Interviewer: The target is a bacterial protein annotated as "polyketide cyclase / dehydrase and lipid transport".

Target sequence: MNTLTVNTVIINLPRKEVYKFATNMENFKLWFPEVIEIKSDNSLEHGIVGKRYMETVKIPLRGESKISLDVVKAEENIVFITEGNFSPLLPRMIMKFSEESSNTTTLTWSMQSRNTNLIFKSLFLPIFKKIIITRAKVGILNLKRILEN

Starting binder: LEFSEDMTVKEIKEIARKAVKEGDPDEFIAFRELVKRPENIEEAEAVLAFLYEVFFGDEEEEEEEAQ

Folding the sequences together gives this model.
Amino acid sequence: MNTLTVNTVIINLPRKEVYKFATNMENFKLWFPEVIEIKSDNSLEHGIVGKRYMETVKIPLRGESKISLDVVKAEENIVFITEGNFSPLLPRMIMKFSEESSNTTTLTWSMQSRNTNLIFKSLFLPIFKKIIITRAKVGILNLKRILEN
Amino acid sequence: LEFSEDMTVKEIKEIARKAVKEGDPDEFIAFRELVKRPENIEEAEAVLAFLYEVFFGDEEEEEEEAQ
């Protein structure tokens, strides 16, 4: 597992409310840069293991592609993990929530790659890191702004 | 916007093809260093576009699930 970025932010909102908004991945397009569309792909509720989404992304020179995202771990108000089928990155998104006080949440957002191929790690991973680091910094601040307003 | 230097674009593409398709270790090392050069997201996205072209540009000719 290769870590691309880790970002931590303090959000002045109760942990339960932060968790509910952030783990509804249909909201992802509202805060994470360059997300074109993301929709539920099965009838499970948000924030539970087995929930699936279809995300539309723009791939350079290949146009728009649809990518499935699966919720693989969800501990209510504590941790939420999704895995995507976007080749060659094969992203794993991790959100961890902790309570600073009754009205303040620490959110840690991280992205990993599940691809262990040596060519991927040598050529693609450095480029994906640069892109995702930049997007994640903007995204986490957008999320804070949305939730605190 | 397009990449600001056309010669850089052609250089990246040629290095990538040699490094990956021809298996030249000197060119692979050169390309690995070149992908570290982008200083901003626009340059990084341009390099990503060329990586996709090199590795997946021929997929329209592949019928992997058509058999």
């Amino acid at each position: 597992m290769n870590t691309l970025t880790v970002n931590t932010v303090i959000i002045n909102l109760p942990r339960k409310e932060v968790y509910k908004f952030a783990t509804n991945m249909e909201n992802f397009k509202l805060w994470f840069p360059e997300v074109i569309e993301i929709k539920s792909d099965n009838s499970l509720e948000h924030g539970i293991v087995g929930k699936r989404y279809m995300e539309t992304v723009k791939i350079p020179l290949r146009g728009e592609s649809k990518i499935s995202l699966d919720v693989v771990k969800a501990e209510e108000n504590i941790v939420f993990i999704t895995e995507g089928n976007f080749s060659p990155l094969l992203p794993r998104m991790i959100m961890k929530f902790s309570e600073e006080s009754s009205n303040t949440t620490t959110l840690t957002w991280s992205m990993q790659s599940r691809n262990t191929n040596l060519i991927f790690k040598s050529l693609f991973l450095p480029i994906f890191k640069k892109i995702i680091i930049t997007r994640a910094k903007v995204g986490i601040l957008n999320l804070k702004r949305i939730l605190e307003n | 916007l397009e990449f600001s230097e056309d010669m850089t674009v052609k250089e990246i593409k040629e290095i990538a093809r040699k490094a990956v398709k021809e298996g030249d270790p000197d060119e692979f090392i050169a390309f690995r260093e070149l992908v570290k050069r982008p200083e901003n997201i626009e340059e990084a996205e341009a390099v990503l576009a060329f990586l996709y072209e090199v590795f997946f540009g021929d997929e329209e000719e592949e019928e992997e699930e058509a058999q």

Designer: All structures and binding effects here are computed predictions, not experimental measurements.

Interviewer: Are the binder mutations Phe31 to Tyr and Tyr52 to Arg, together, harmful or helpful to the complex?

Designer: Neither; the prediction is roughly neutral, so the starting design remains our reference. Either ring at 31 rests on target Leu123. Binder Tyr52 touches target Ile59, Arg62, Pro88 and Phe128 and hydrogen-bonds to the Ser87 backbone. Arginine gives that up and puts a positive charge near target Arg62, while binder Ala44 picks up target Ile127. The contacts don't explain why this costs so little.

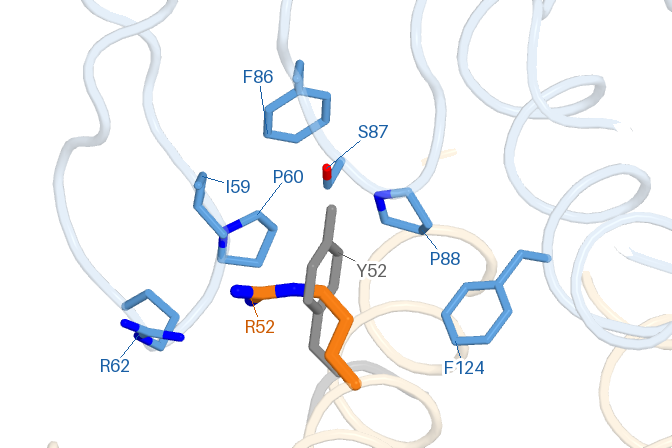
Binder Tyr52 to Arg near target Arg62, Ser87 and Pro88, with the old side chain gray, the new one orange and target residues blue. The close-ups each come from a single predicted structure, whose polar contacts are dashed; some don't hold up in repeat predictions, and the text doesn't count them.

Interviewer: Is binding lost with Phe31 to Leu plus Ala49 to Asp?

Designer: No, a gain is predicted, and this becomes the reference. Leucine keeps the contact with target Leu123. In the binder's third helix, Ala49 lies against target Pro60 and Leu61; aspartate keeps Leu61 and adds a salt bridge to target Arg62. That charge pairing plausibly helps, though the two mutations aren't separated.

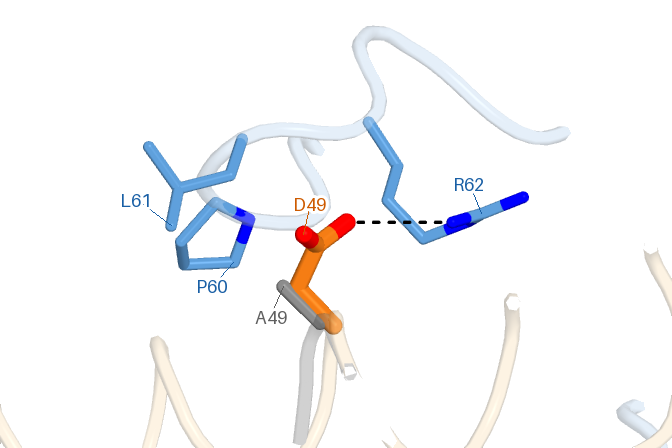
Binder Ala49 to Asp beside target Pro60, Leu61 and Arg62.

Interviewer: Does Phe28 to Met with Leu51 to Val weaken or strengthen the association?

Designer: It weakens it sharply in the prediction, leaving no reliable bound arrangement. In the reference, binder Phe28 covers target Ser122 and Leu123, and binder Leu51 meets target Leu123 and Phe124. Losing a ring and shortening a side chain may leave this greasy helical patch poorly covered.

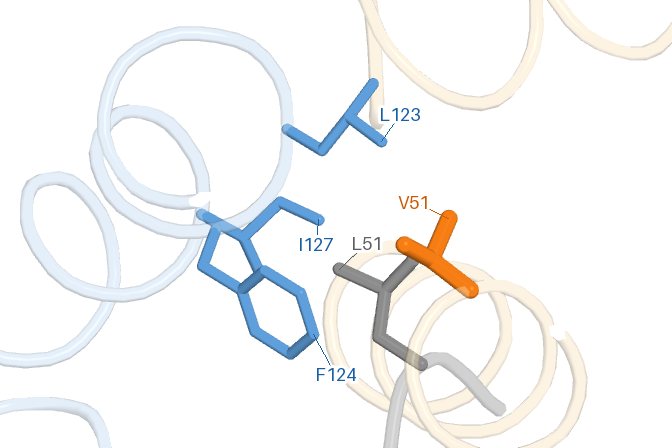
Binder Leu51 to Val with target Leu123, Phe124 and Ile127.

Interviewer: Predict the direction in which Leu31 to Phe plus Tyr52 to Met shifts affinity.

Designer: Downward; predicted affinity drops steeply, and the binder's placement becomes uncertain. Position 31 reverts to its original ring, which sits on target Leu123 in the starting design. Methionine at 52 lacks the ring that meets target Arg62, Pro88 and Phe128, and also tyrosine's hydroxyl. Either change could contribute.

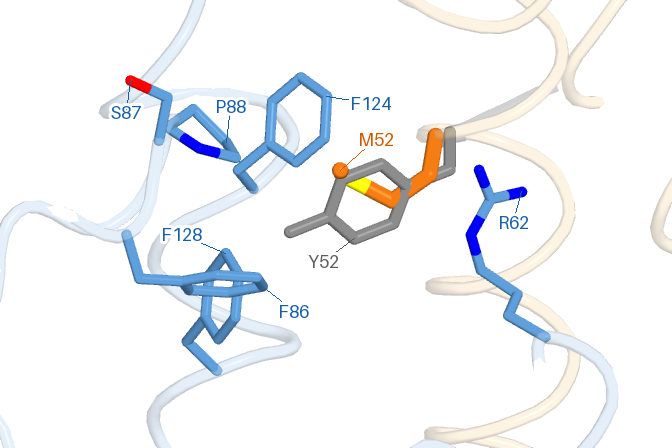
Binder Tyr52 to Met among target Arg62, Ser87, Pro88 and Phe128.

Interviewer: I only have budget for variants that improve binding. Does Lys36 to His with Arg37 to Gln qualify?

Designer: It doesn't; predicted binding is flat. At the end of the binder's second helix, Lys36 only grazes target Lys130, and histidine leans on target Pro126 instead. Neither residue at 37 holds a lasting contact, so both positions seem peripheral.

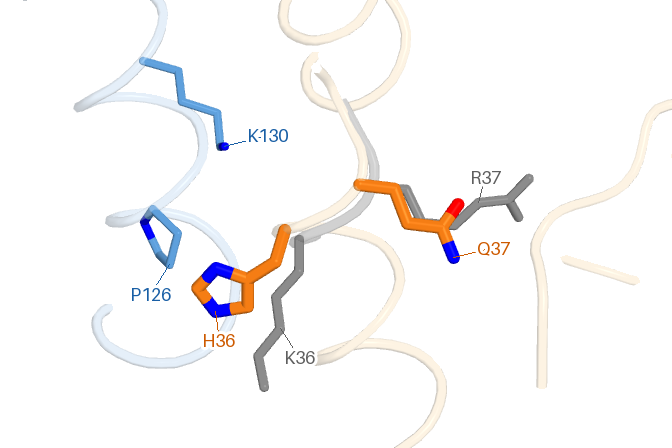
Binder Lys36 to His and Arg37 to Gln, with target Pro126 and Lys130.

Interviewer: True or false: Glu53 to Asp would outperform the reference.

Designer: False, the two are predicted to tie. Glutamate forms a salt bridge with target Arg62, which the shorter aspartate hardly reaches. Binder Asp49 gains a backbone hydrogen bond with that same arginine, which may compensate.

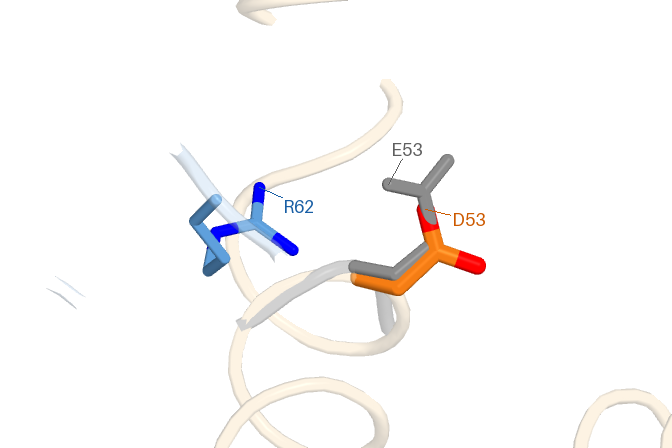
Binder Glu53 to Asp beside target Arg62.

Interviewer: Is Glu45 to Met with Phe56 to Val harmful or helpful?

Designer: Very harmful in the model, with no dependable complex emerging. Binder Glu45 lies against target Pro60 and Ile131 and pairs with target Arg135, a salt bridge that methionine cannot make. Valine at 56 removes a ring that touches target Phe124. This round alone cannot divide the blame.

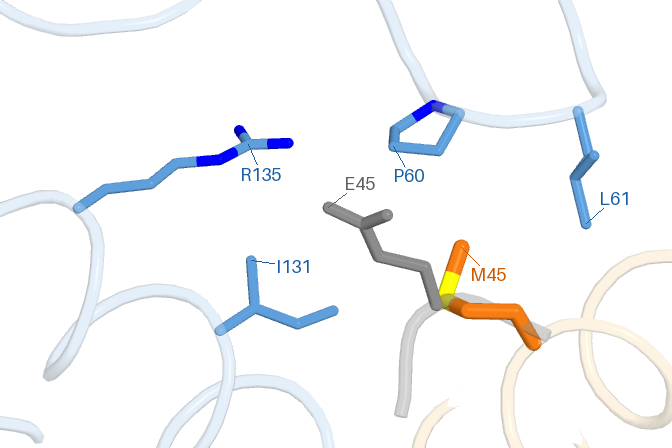
Binder Glu45 to Met, overlaid on the earlier design's pose, near target Pro60, Ile131 and Arg135.

Interviewer: Is binding lost with Pro38 to Ala and Tyr52 to Phe?

Designer: No, the predicted gain is large, and both enter the reference. In the binder's loop, Ala38 loses proline's contact with target Ile127 but keeps the backbone hydrogen bond to target Lys130. Binder Phe52 gives up target Phe128 and the hydrogen bond to Ser87, keeps Arg62 and Pro88, and adds Phe86. Binder Arg32 also reaches target Leu123. The ring may settle better without its hydroxyl, but the loop change could matter too.

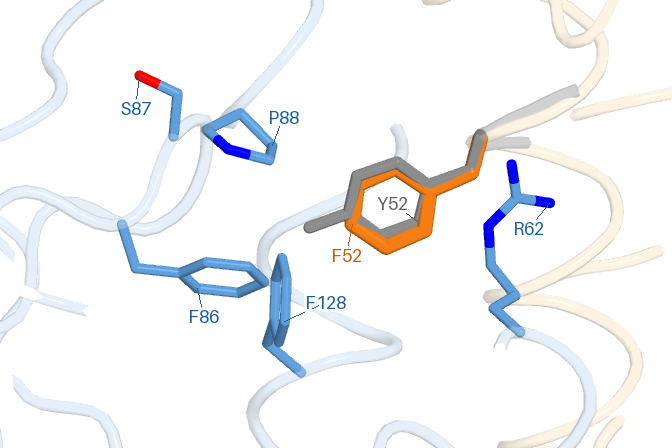
Binder Tyr52 to Phe among target Arg62, Phe86, Ser87 and Pro88.

Interviewer: Does Phe28 to His with Leu51 to Phe weaken or strengthen the association?

Designer: It is predicted to weaken it. Histidine keeps target Leu123 but loses Ser122. The ring at 51 adds target Ile127 to Leu123 and Phe124, while binder Val35 loses target Leu123. Extra bulk may disturb the neighboring fit, or the more polar histidine may suit this patch less well.

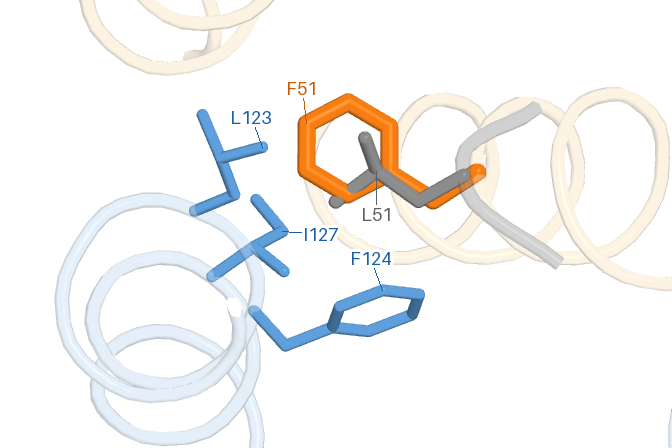
Binder Leu51 to Phe with target Leu123, Phe124 and Ile127.

Interviewer: Which way do Asp49 to Tyr and Phe56 to Lys together shift affinity?

Designer: Far downward, by the prediction, with no trustworthy binding geometry. Tyrosine removes the charge that binder Asp49 pairs with target Arg62, and adds bulk beside target Leu61. Lysine puts a positive charge where a ring meets target Pro88 and Phe124. Both make the binder more positive, which may be unwelcome near that arginine.

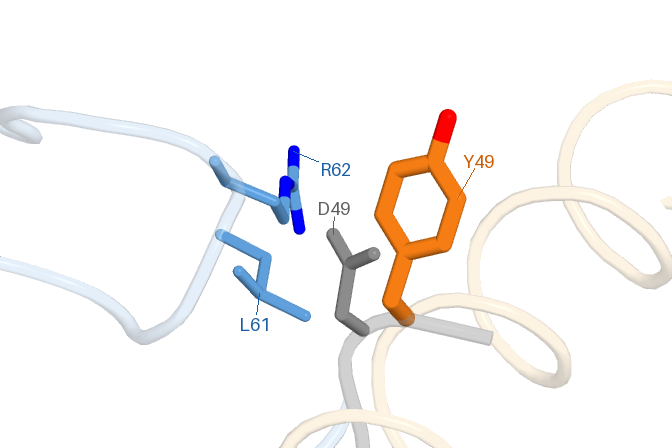
Binder Asp49 to Tyr beside target Leu61 and Arg62.

Interviewer: My budget covers only improved binding. Does Glu45 to Arg qualify?

Designer: It doesn't; predicted binding falls heavily, and the binder has no well-defined placement. The mutation replaces the acidic partner of target Arg135 with a longer, positive side chain. Since the variant with methionine here also fares badly, the salt bridge probably matters.

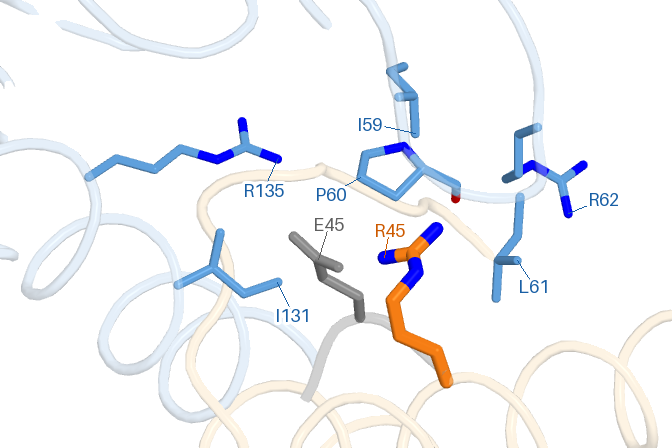
Binder Glu45 to Arg, overlaid on the earlier design's pose, near target Pro60, Ile131 and Arg135.

Interviewer: True or false: Val35 to Met with Phe52 to Leu would outperform the reference.

Designer: False, it is expected to underperform badly, with no convincing complex. Binder Val35 touches target Leu123 and Pro126 and makes a backbone hydrogen bond to Lys130; a longer methionine may crowd that spot. Leucine at 52 lacks the flat face that meets target Arg62, Phe86 and Pro88. Either could be responsible.

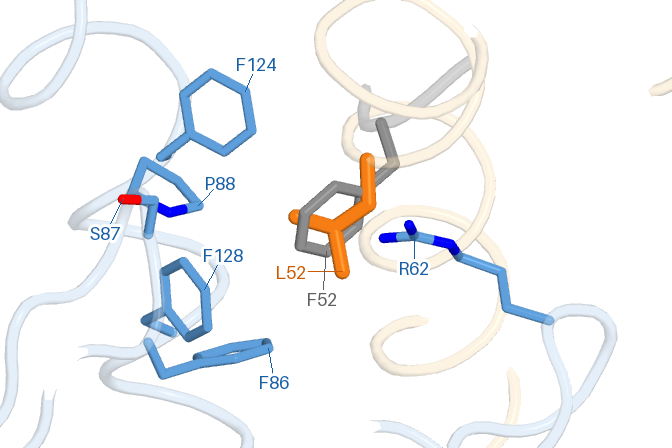
Binder Phe52 to Leu among target Arg62, Phe86 and Pro88.

Interviewer: Is Ala46 to Leu harmful or helpful?

Designer: Helpful, the prediction says, and it joins the reference. In the binder's third helix, alanine only brushes target Leu61, whereas leucine reaches far enough to nestle against it. Burying more of that hydrophobic loop residue likely explains the gain, even though binder Ile41 loses target Thr134.

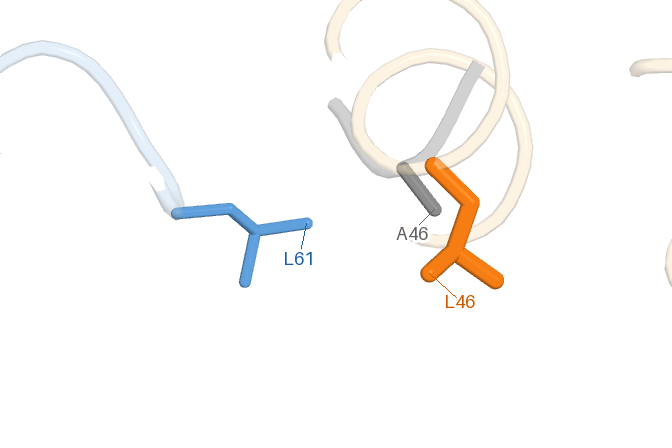
Binder Ala46 to Leu beside target Leu61.

Interviewer: Is binding lost with Phe56 to Glu?

Designer: No, predicted binding is preserved, and the reference stays. Glutamate abandons the ring's contacts with target Pro88 and Phe124, while binder Phe52 trades target Phe128 for Phe124, perhaps filling in. The ring at 56 looks dispensable here. That casts suspicion on positions 45 and 49 in the earlier pairs, although valine and lysine at 56 need not behave like glutamate.

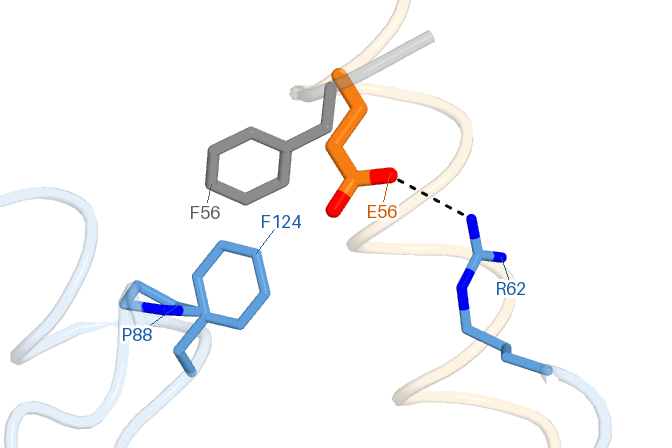
Binder Phe56 to Glu with target Arg62, Pro88 and Phe124.

Interviewer: Does Leu51 to Lys weaken or strengthen the association?

Designer: It greatly weakens the modelled association, and no clear binding mode remains. Leucine sits against target Leu123 and Phe124, where lysine would probably have to bury its charge without a partner.

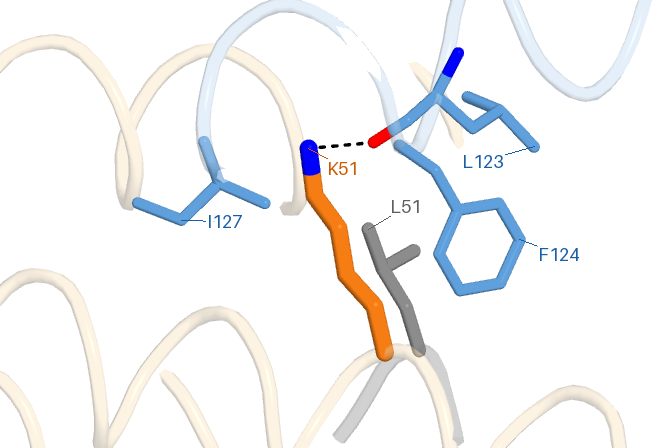
Binder Leu51 to Lys with target Leu123, Phe124 and Ile127.

Interviewer: Predict the direction in which Leu51 to Val alone shifts affinity.

Designer: Downward; the computed drop is large. Valine keeps target Phe124 but no longer reaches Leu123, and a new contact between binder Phe28 and target Ile119 doesn't make up for it. Alongside the lysine and phenylalanine variants, this suggests the site needs leucine's shape as well as its hydrophobicity.

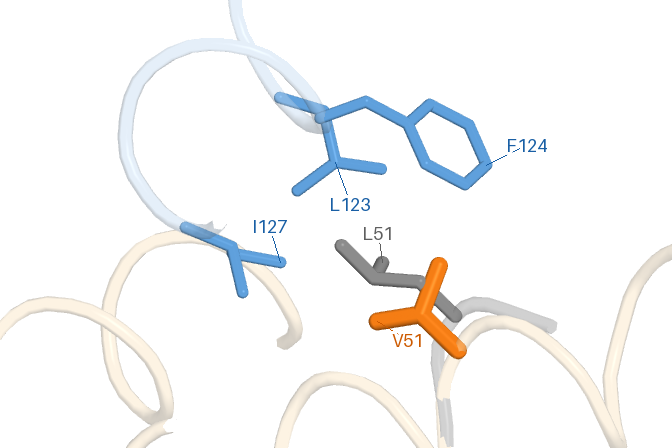
Binder Leu51 to Val near target Leu123, Phe124 and Ile127.

Interviewer: If I can only pay for better binding, does Phe52 to Met qualify?

Designer: It doesn't; predicted binding goes down. Methionine keeps target Arg62 and Pro88 and gains Phe124, but loses Phe86 and Phe128. A flexible chain probably fits those aromatic neighbors less well than phenylalanine does.

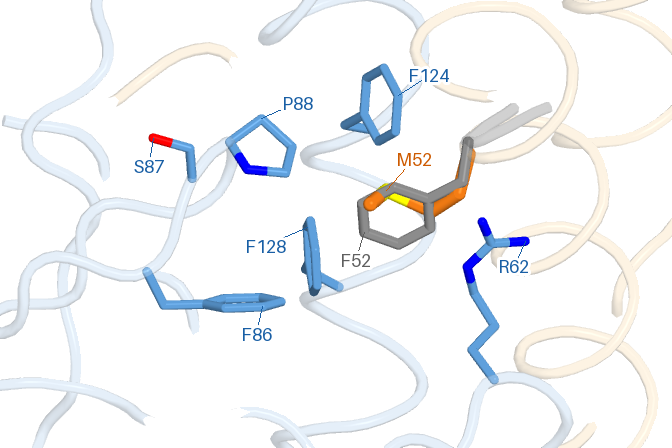
Binder Phe52 to Met among target Arg62, Phe86, Pro88, Phe124 and Phe128.

Interviewer: Which design is best overall?

Designer: The one carrying Phe31 to Leu, Pro38 to Ala, Ala46 to Leu, Ala49 to Asp and Tyr52 to Phe. Its predicted binding is far better than the starting design's, and its interface is modelled with confidence.

Final binder: LEFSEDMTVKEIKEIARKAVKEGDPDEFIALRELVKRAENIEEAELVLDFLFEVFFGDEEEEEEEAQ

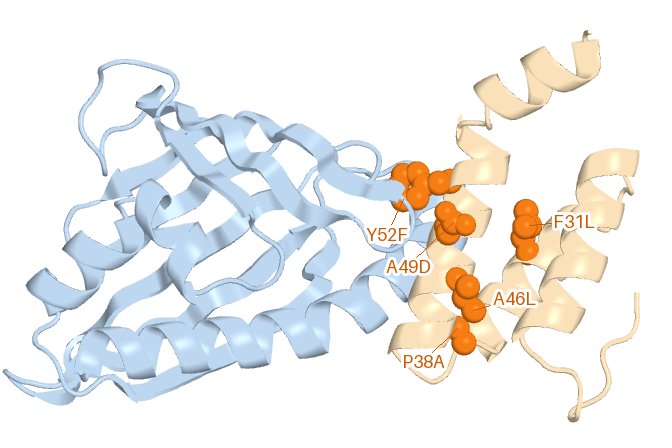
The whole final complex, with the target pale blue, the binder pale orange and side chains that differ from the start as orange spheres.

Interviewer: What does this target want from a binder?

Designer: The predictions favor a hydrophobic face over target Leu123, Phe124, Ile127 and Ile131. Binder Leu51 is the best-supported part of it. Binder Phe28 and Val35 change only in pairs, and the roles of Leu48 and Phe55 rest on contacts alone. Toward the target's loops, they favor leucine at 46 against target Leu61 and phenylalanine at 52 against target Phe86 and Pro88. They also favor acids facing the target's arginines: binder Glu45 for Arg135 and, less directly shown, binder Asp49 for Arg62.

Binder positions 36, 37, 53 and 56 each tolerate a substitution without a predicted gain. The changes to avoid are shortening or charging Leu51, removing the acid at 45 or probably 49, and trading Phe52 for methionine or possibly leucine.